The target is a type II toxin-antitoxin system RelE/ParE family toxin from Azospirillum.

Target sequence: MKQPRWTQPARNDFLGICEWIEQRNPGAAGIVGRKVLDAVERIGGTPRIGRTGRVPGTRELVVPGLPYIIVYLIDGDGTDDAVAILRIIHGAMRWPDE

Starting nanobody, numbered sequentially rather than by an antibody scheme: EVQLLESGGGEVQPGGSLRLSCAASGFTLSRYTMSWYRQAPGKQREWVSTIEKSGDTNYAESVKGRFTISRDNAKNTLYLQMSSLRAEDTAVYYCAKTVHRVSDDGLRVHTYWGQGTLVTVKP

Predicted starting complex, target first:
């Protein structure tokens, strides 16, 4: 079973998104959090589902129905790929310039 | 020492074809993400195409369907087959090796560049 690894920036992005939403719309953070986690799970099951990312060698998956993009890397030769979740960014965000 | 040497550029008429080559030395090309970039005079360098370690390819929208990235692992050489060339394809084309290092602190990226080969599409 291929389990995506989360980098610290990705964990911080996730928590920051959930905190931001909870402060503004209590009760919605759980729904958004589940949608993000479901998208990460889809990447783990089908690593090539995302489009080629802004950084060559990375991939990006838009979280369905939300303005969030999961940035990830597939580390492998195409048979037993390990997935690293690098960032979770808002679609308007300028990355990797930050 | 990592070296990337592009060749195959030249002048071509609109609608014509060219094949660019990038001879790599100092590393095994198939172990890294390899890309083509281009830079028109007075413009920023822009991404054209990537081939991943797995062999997966992707293309900038402006070249999709016209350009094909490939590699010959036995010759340690990256290729860009260009067809249906247009005036806006005029640029210096660069081969690039991308090295990714992922740690708990995130992604670090370093890019090694070739010297470039000029492609001119005449009006």
């Amino acid at each position: 079973m291929k389990q995506p690894r989360w980098t610290q920036p990705a964990r911080n992005d996730f928590l920051g998104i959930c905190e931001w939403i909870e402060q503004r719309n209590p009760g919605a953070a759980g729904i958004v959090g589940r949608k993000v986690l479901d998208a990460v799970e889809r990447i783990g099951g089908t690593p090539r589902i995302g489009r080629t990312g802004r950084v060559p060698g990375t991939r990006e998956l838009v979280v369905p129905g939300l303005p969030y993009i999961i940035v990830y890397l597939i580390d492998g030769d195409g048979t037993d790929d390990a997935v690293a979740i690098l960032r979770i960014i808002h679609g308007a965000m300028r990355w990797p310039d930050e | 020492e990592v070296q990337l040497l592009e060749s195959g550029g030249g002048e071509v008429q609109p609608g014509g074809s060219l094949r660019l080559s990038c001879a790599a030395s100092g590393f095994t090309l198939s172990r890294y993400t390899m890309s083509w970039y281009r830079q028109a005079p007075g413009k920023q360098r822009e991404w054209v195409s990537t081939i991943e370690k797995s062999g997966d390819t992707n293309y900038a929208e402006s070249v999709k369907g016209r350009f094909t990235i490939s590699r010959d692992n036995a010759k340690n050489t990256l290729y860009l087959q260009m067809s249906s060339l247009r005036a806006e394809d005029t640029a210096v084309y660069y081969c690039a090796k991308t090295v990714h290092r992922v740690s708990d602190d995130g992604l670090r990226v370093h890019t090694y560049w070739g010297q470039g080969t000029l492609v001119t599409v005449k009006p």

All structures and binding effects described here are computed predictions, not experimental measurements.

Trial 1. Would you expect D56N with H100L in the binder to destabilise the complex?

Result: Yes, the complex is predicted to be greatly destabilised. In the starting design, D56 in CDR2 forms salt bridges with target R48 and R59, while H100 in CDR3 hydrogen-bonds to the backbone of target P56 and rests against G57 and L73. The variant cannot be placed reliably on the target. Losing either the negative charge or the polar ring could be responsible.

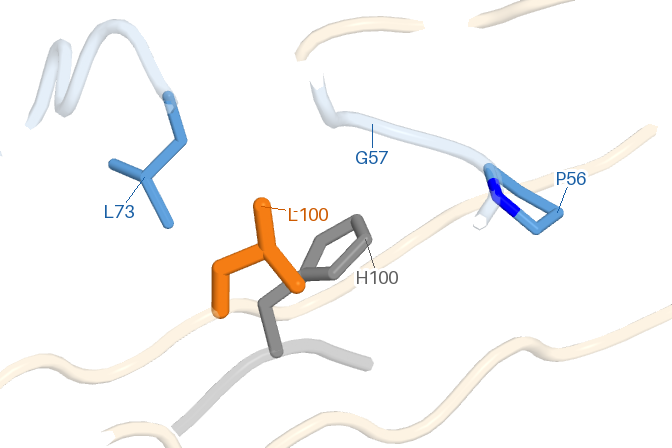
H100L is shown with the old side chain in gray, the new one in orange, and target P56, G57 and L73 in blue. Dashes in these pictures mark polar contacts in a single prediction; the text counts only contacts that most of the models share.

Trial 2. What does N58D do to the starting design's interaction with the target?

Result: It loosens the predicted interaction. N58 in CDR2 touches target T52 and hydrogen-bonds to it. Aspartate keeps the size and adds a negative charge, but no dependable binding arrangement emerges, so the contacts cannot explain the loss.

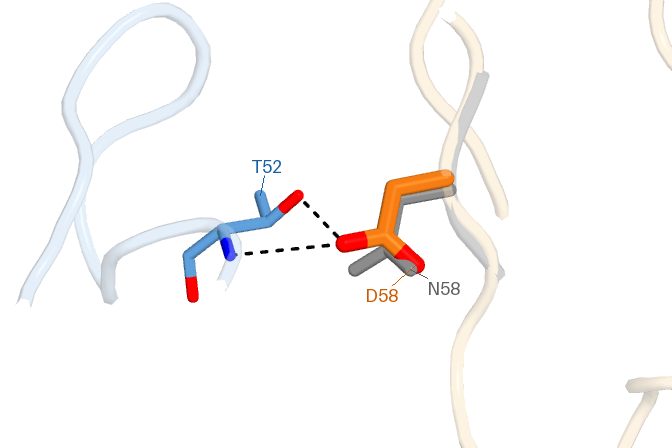
N58D is shown beside target T52.

Trial 3. Does the variant with S54F and R101H lose affinity for the target?

Result: No, it gains predicted affinity. S54 in CDR2 only grazes target R48, D77 and G78, whereas phenylalanine lies against R48 and I74. Binder E52 also picks up contact with target T52. Position 101 makes no lasting contact as either residue, so the ring's added packing is the likelier cause, though it is not tested alone. Both substitutions are carried forward.

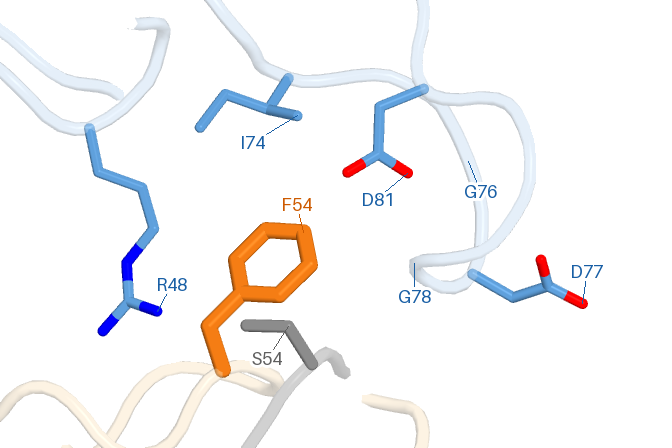
S54F is shown with target R48, I74, D77 and G78.

Trial 4. What impact does N58D have on binding strength now that F54 and H101 are present?

Result: Computed binding strength is essentially unaffected. Aspartate keeps asparagine's hydrogen bond and packing with target T52, although binder E52 loses its contact there. The cost of this substitution seems to depend on the surrounding sequence. It is not kept.

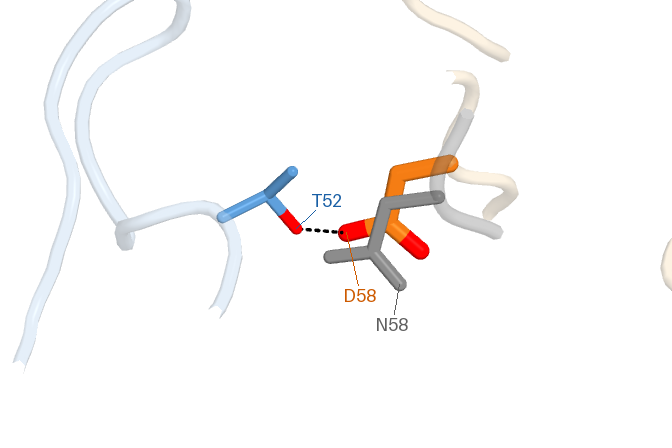
N58D is shown next to target T52.

Trial 5. Weaker or stronger: the binder with F54E and H100W?

Result: Much weaker, as modelled, and with no trustworthy placement on the target. Glutamate replaces the ring that lies against target R48 and I74, while tryptophan may be too bulky for histidine's site by target P56, G57 and L73. The two effects cannot be separated, and both substitutions are dropped.

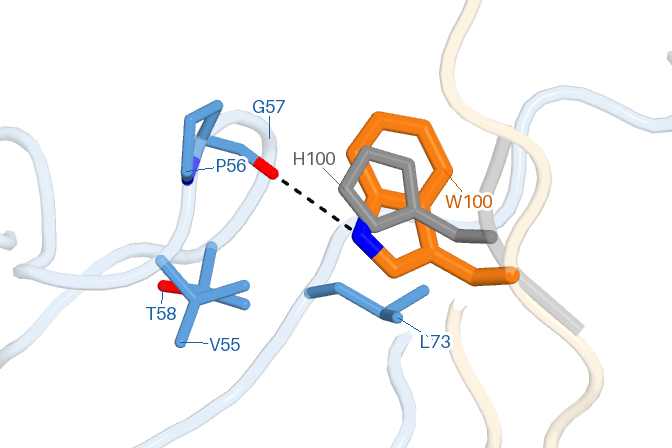
H100W is shown with target V55, P56, G57, T58 and L73.

Trial 6. Would you expect K53R with V109I to destabilise the complex?

Result: No, the complex is predicted to be stabilised. K53 in CDR2 hydrogen-bonds to the backbone of target G76; arginine instead bonds to the backbone of target I74 and forms a salt bridge with D81. In CDR3, the larger isoleucine turns a marginal contact with target V55 into packing. Either gain could outweigh binder E52's lost contact with target T52. This becomes the best design so far.

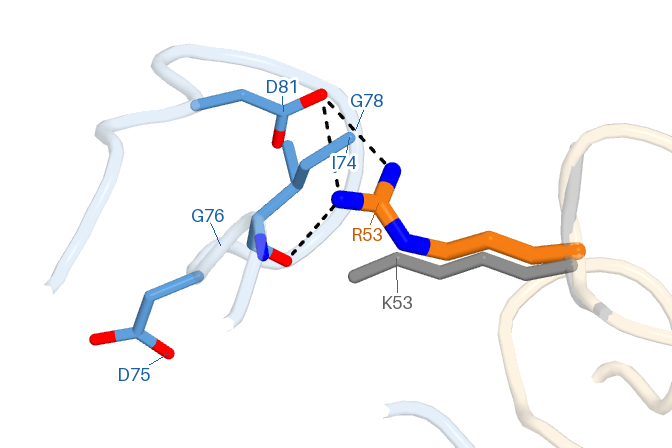
K53R is shown with target I74, G76 and D81.

Trial 7. What do F54Y and L107I together do to the interaction?

Result: They sharply loosen the predicted interaction. Tyrosine retains the packing against target R48 and I74 and adds a hydrogen bond to D81. Isoleucine at 107 in CDR3 meets target L86, as leucine does. These contacts do not explain the decline, and they show that an extra hydrogen bond need not mean a better design. Neither substitution is kept.

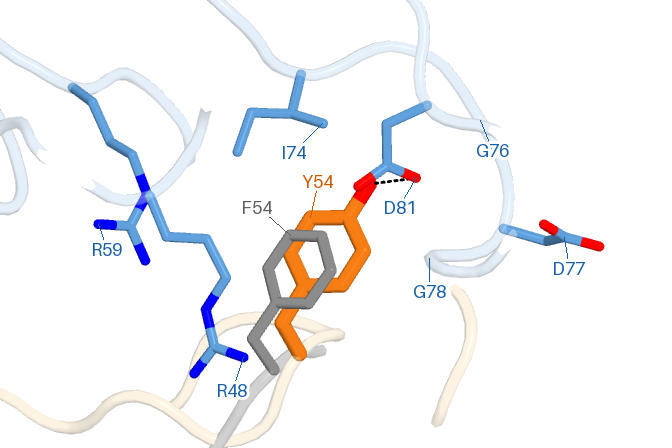
F54Y is shown with target R48, I74 and D81.

Trial 8. Does the variant with R53K, N58D and T111I lose affinity?

Result: No, predicted affinity is roughly preserved. Lysine gives up the salt bridge with target D81 but hydrogen-bonds to the backbone at both I74 and G76, which may compensate. Binder D58 maintains the contacts with target T52, position 111 has no steady partner before or after, and binder I109 stops packing against target V55. The best design so far is unchanged.

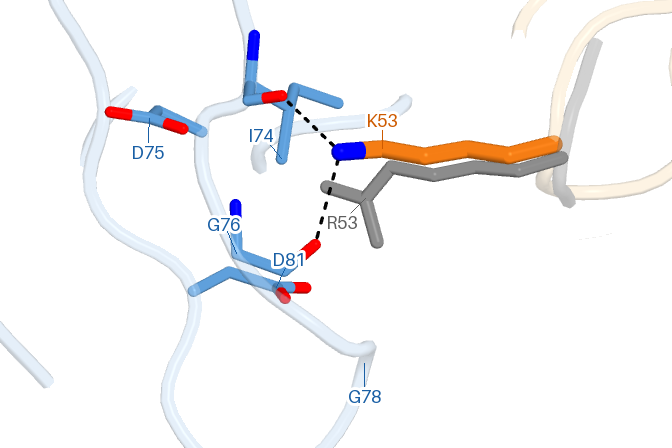
R53K is shown with target I74, G76 and D81.

Trial 9. What is the impact of S35F on binding strength?

Result: Predicted binding strength falls steeply. S35 in CDR1 just brushes target P56, and with phenylalanine the binder finds no convincing bound position. A plausible reading is that the large ring does not fit, crowding either the target or neighbouring binder residues. Serine stays.

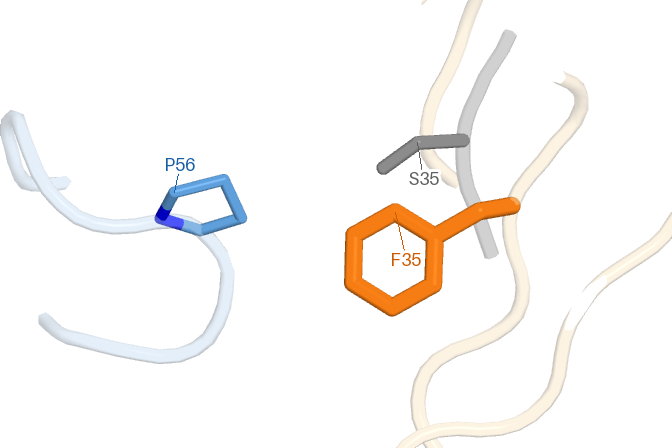
S35F is shown beside target P56.

Trial 10. Weaker or stronger: the binder with F54L and V102L?

Result: Weaker, by prediction. Leucine at 54 still meets target R48 but loses I74, suggesting that it covers less of this surface than a flat ring. At 102 in CDR3, leucine exchanges valine's contact with target L86 for L73 and A84. Either change could carry the cost, and both are set aside.

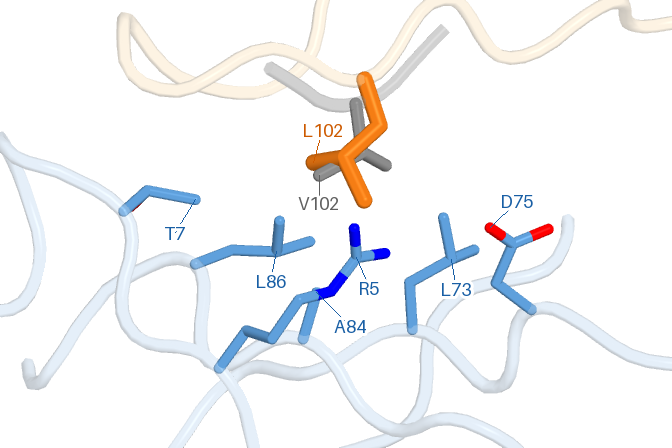
V102L is shown with target L73, A84 and L86.

Trial 11. Would you expect H100L alone to destabilise the complex?

Result: Yes, the modelled complex is severely destabilised. Leucine still lies against target G57 and L73, but its side chain cannot hydrogen-bond to the P56 backbone. New contacts from binder E52 to target T52 and from binder V102 to target L73 do not make up for the change. This single substitution suggests that the site needs histidine's polar group as well as its packing. H100 stays.

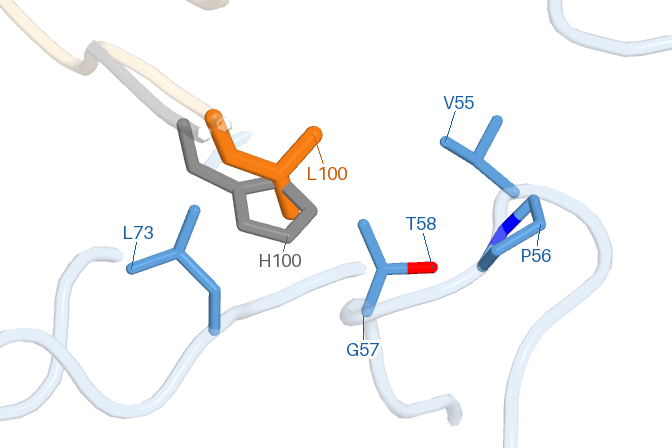
H100L is shown with target V55, P56, G57, T58 and L73.

Trial 12. What do H100F, V102I and D104V do to the interaction?

Result: They are predicted to loosen it greatly, leaving no reliable bound structure. Phenylalanine cannot supply histidine's hydrogen bond, and isoleucine adds bulk where valine meets target L86. D104 in CDR3 has a backbone-to-backbone hydrogen bond with target Q8 and a salt bridge with R11, and valine cannot form that bridge. No single substitution can be blamed, and none is kept.

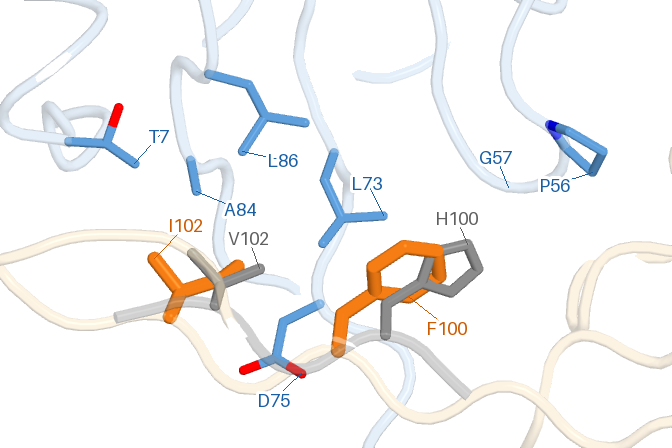
V102I and H100F are shown with target P56, G57, L73 and L86.

Trial 13. Does the variant with E52D, R53K and T111I lose affinity?

Result: No, computed affinity rises. The shorter aspartate at 52 retains the salt bridge with target R59. Lysine again trades the bridge to target D81 for a second backbone hydrogen bond, and I111 has no steady contact. Binder T50 now meets target P56, while binder I109 loses its packing with target V55. R53K and T111I bring no gain alongside N58D in trial 8, which hints that the shorter acid helps, without isolating it. All three substitutions are carried forward.

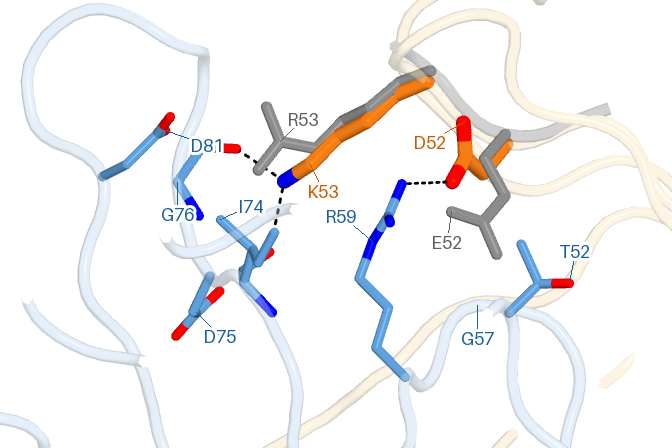
R53K and E52D are shown with target R59, I74, G76 and D81.

Trial 14. What is the impact of T50Y on binding strength?

Result: Predicted binding strength increases. Threonine at this CDR2 position touches only target P56. Tyrosine covers both T52 and P56 and hydrogen-bonds to the backbone of target G53. Nearby, binder T57 gains a backbone hydrogen bond to target T52, and binder N58 swaps its earlier hydrogen bond for bonds to the backbone of target T52 and G53. The longer, polar-tipped ring appears to seat CDR2 more closely against this loop. Y50 joins the best design so far.

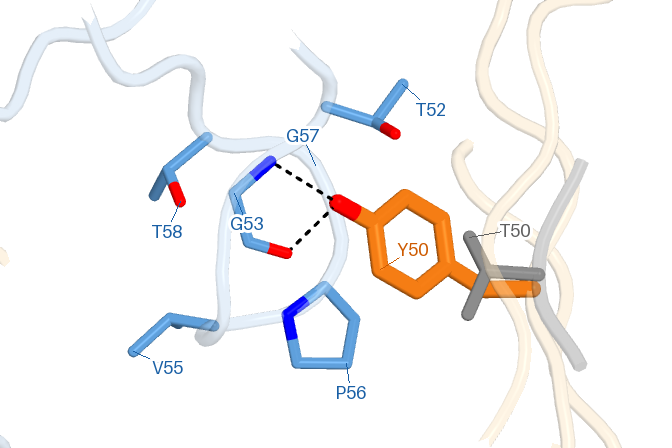
T50Y is shown with target T52, G53 and P56.

Trial 15. Weaker or stronger: the binder with Y50F and T57S?

Result: It is expected to be weaker. Phenylalanine preserves the packing against target T52 and P56 but lacks the hydroxyl that bonds to G53. Binder S57 loses the backbone hydrogen bond and scarcely reaches target T52, and binder N58 loses its bond to target G53. The thinner hydrogen-bond network probably accounts for the decline, though each substitution's share is unknown. Neither is retained.

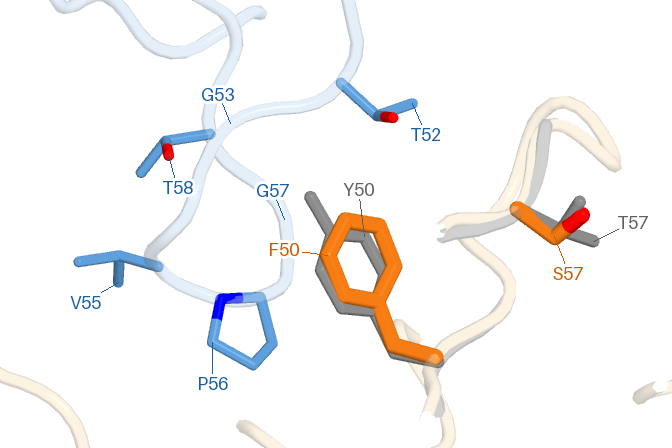
Y50F and T57S are shown with target T52, G53 and P56.

Trial 16. Would you expect T57H with V102K to destabilise the complex?

Result: Yes, a large destabilisation is predicted. Histidine at 57 keeps the backbone hydrogen bond to target T52. Valine at 102 nestles against target R5 and L86, whereas lysine contacts target D75 and A84, forming a salt bridge with D75 but bringing its positive charge close to R5. Repulsion and lost nonpolar packing may outweigh the bridge, although T57H could also contribute. Both are discarded.

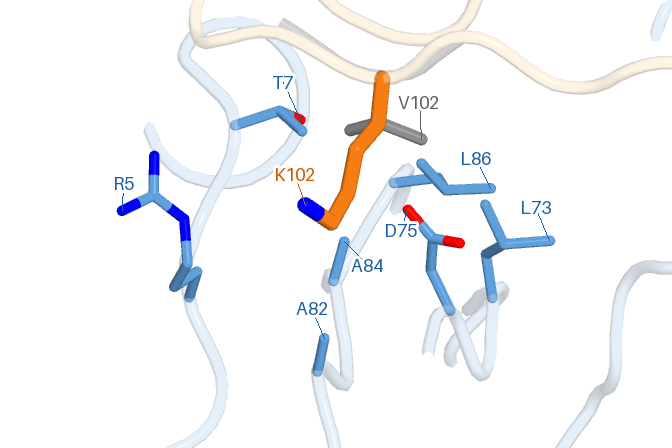
V102K is shown with target R5, D75, A84 and L86.

Trial 17. What do F54S, H100F and L107D do to the interaction?

Result: They loosen the modelled interaction drastically, and the binder's placement becomes uncertain. Serine removes the ring lying against target R48 and I74, phenylalanine cannot bond to the backbone of target P56, and aspartate puts a charge where leucine meets the nonpolar target L86. Each is a plausible liability, and none is carried forward.

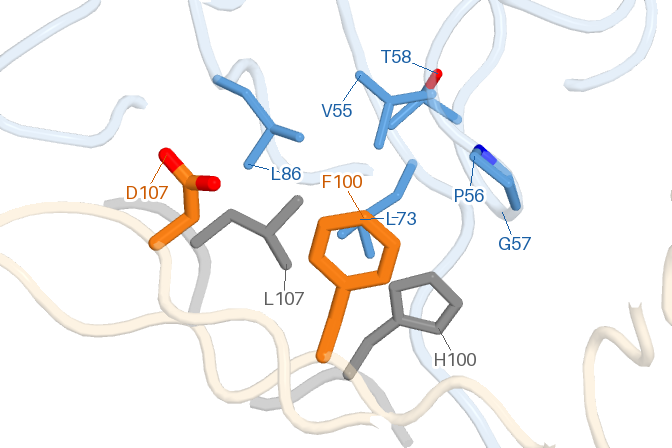
H100F and L107D are shown with target P56, G57, L73 and L86.

The best design overall comes from trial 14. It carries T50Y, E52D, S54F, R101H, V109I and T111I, with position 53 back to lysine. It is predicted to bind far better than the starting design, and its interface is modelled with confidence.

Final sequence: EVQLLESGGGEVQPGGSLRLSCAASGFTLSRYTMSWYRQAPGKQREWVSYIDKFGDTNYAESVKGRFTISRDNAKNTLYLQMSSLRAEDTAVYYCAKTVHHVSDDGLRIHIYWGQGTLVTVKP

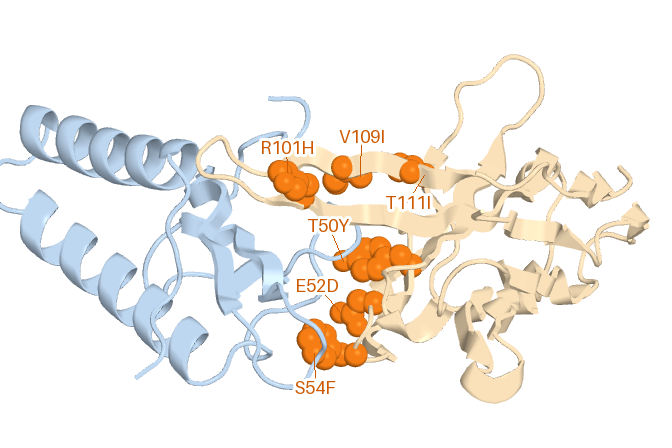
The whole final complex is shown with the target in pale blue, the binder in pale orange, and side chains that differ from the start as orange spheres.

Against this target, the predictions favor an interface carried by CDR2 and CDR3, supported by T33 in CDR1. In CDR2, they favor the acids D52 and D56 opposite target R59, with D56 also reaching R48, and phenylalanine at 54 across target R48 and I74. Tyrosine at 50, together with T57 and N58, supplies hydrogen bonds to target T52 and G53. Either lysine or arginine suits position 53. In CDR3, they favor histidine at 100 for the backbone of target P56, nonpolar V102 and L107 against target L86, and D104 opposite target R11, though these last three are only ever changed alongside other residues.

The clearest things to avoid are replacing H100 with a nonpolar residue and placing a bulky ring at 35. Combined substitutions also argue against neutralising D56 or D104, introducing charge at 102 or 107, and removing the Y50 hydroxyl. Even swaps as conservative as F54Y with L107I can carry a large predicted cost.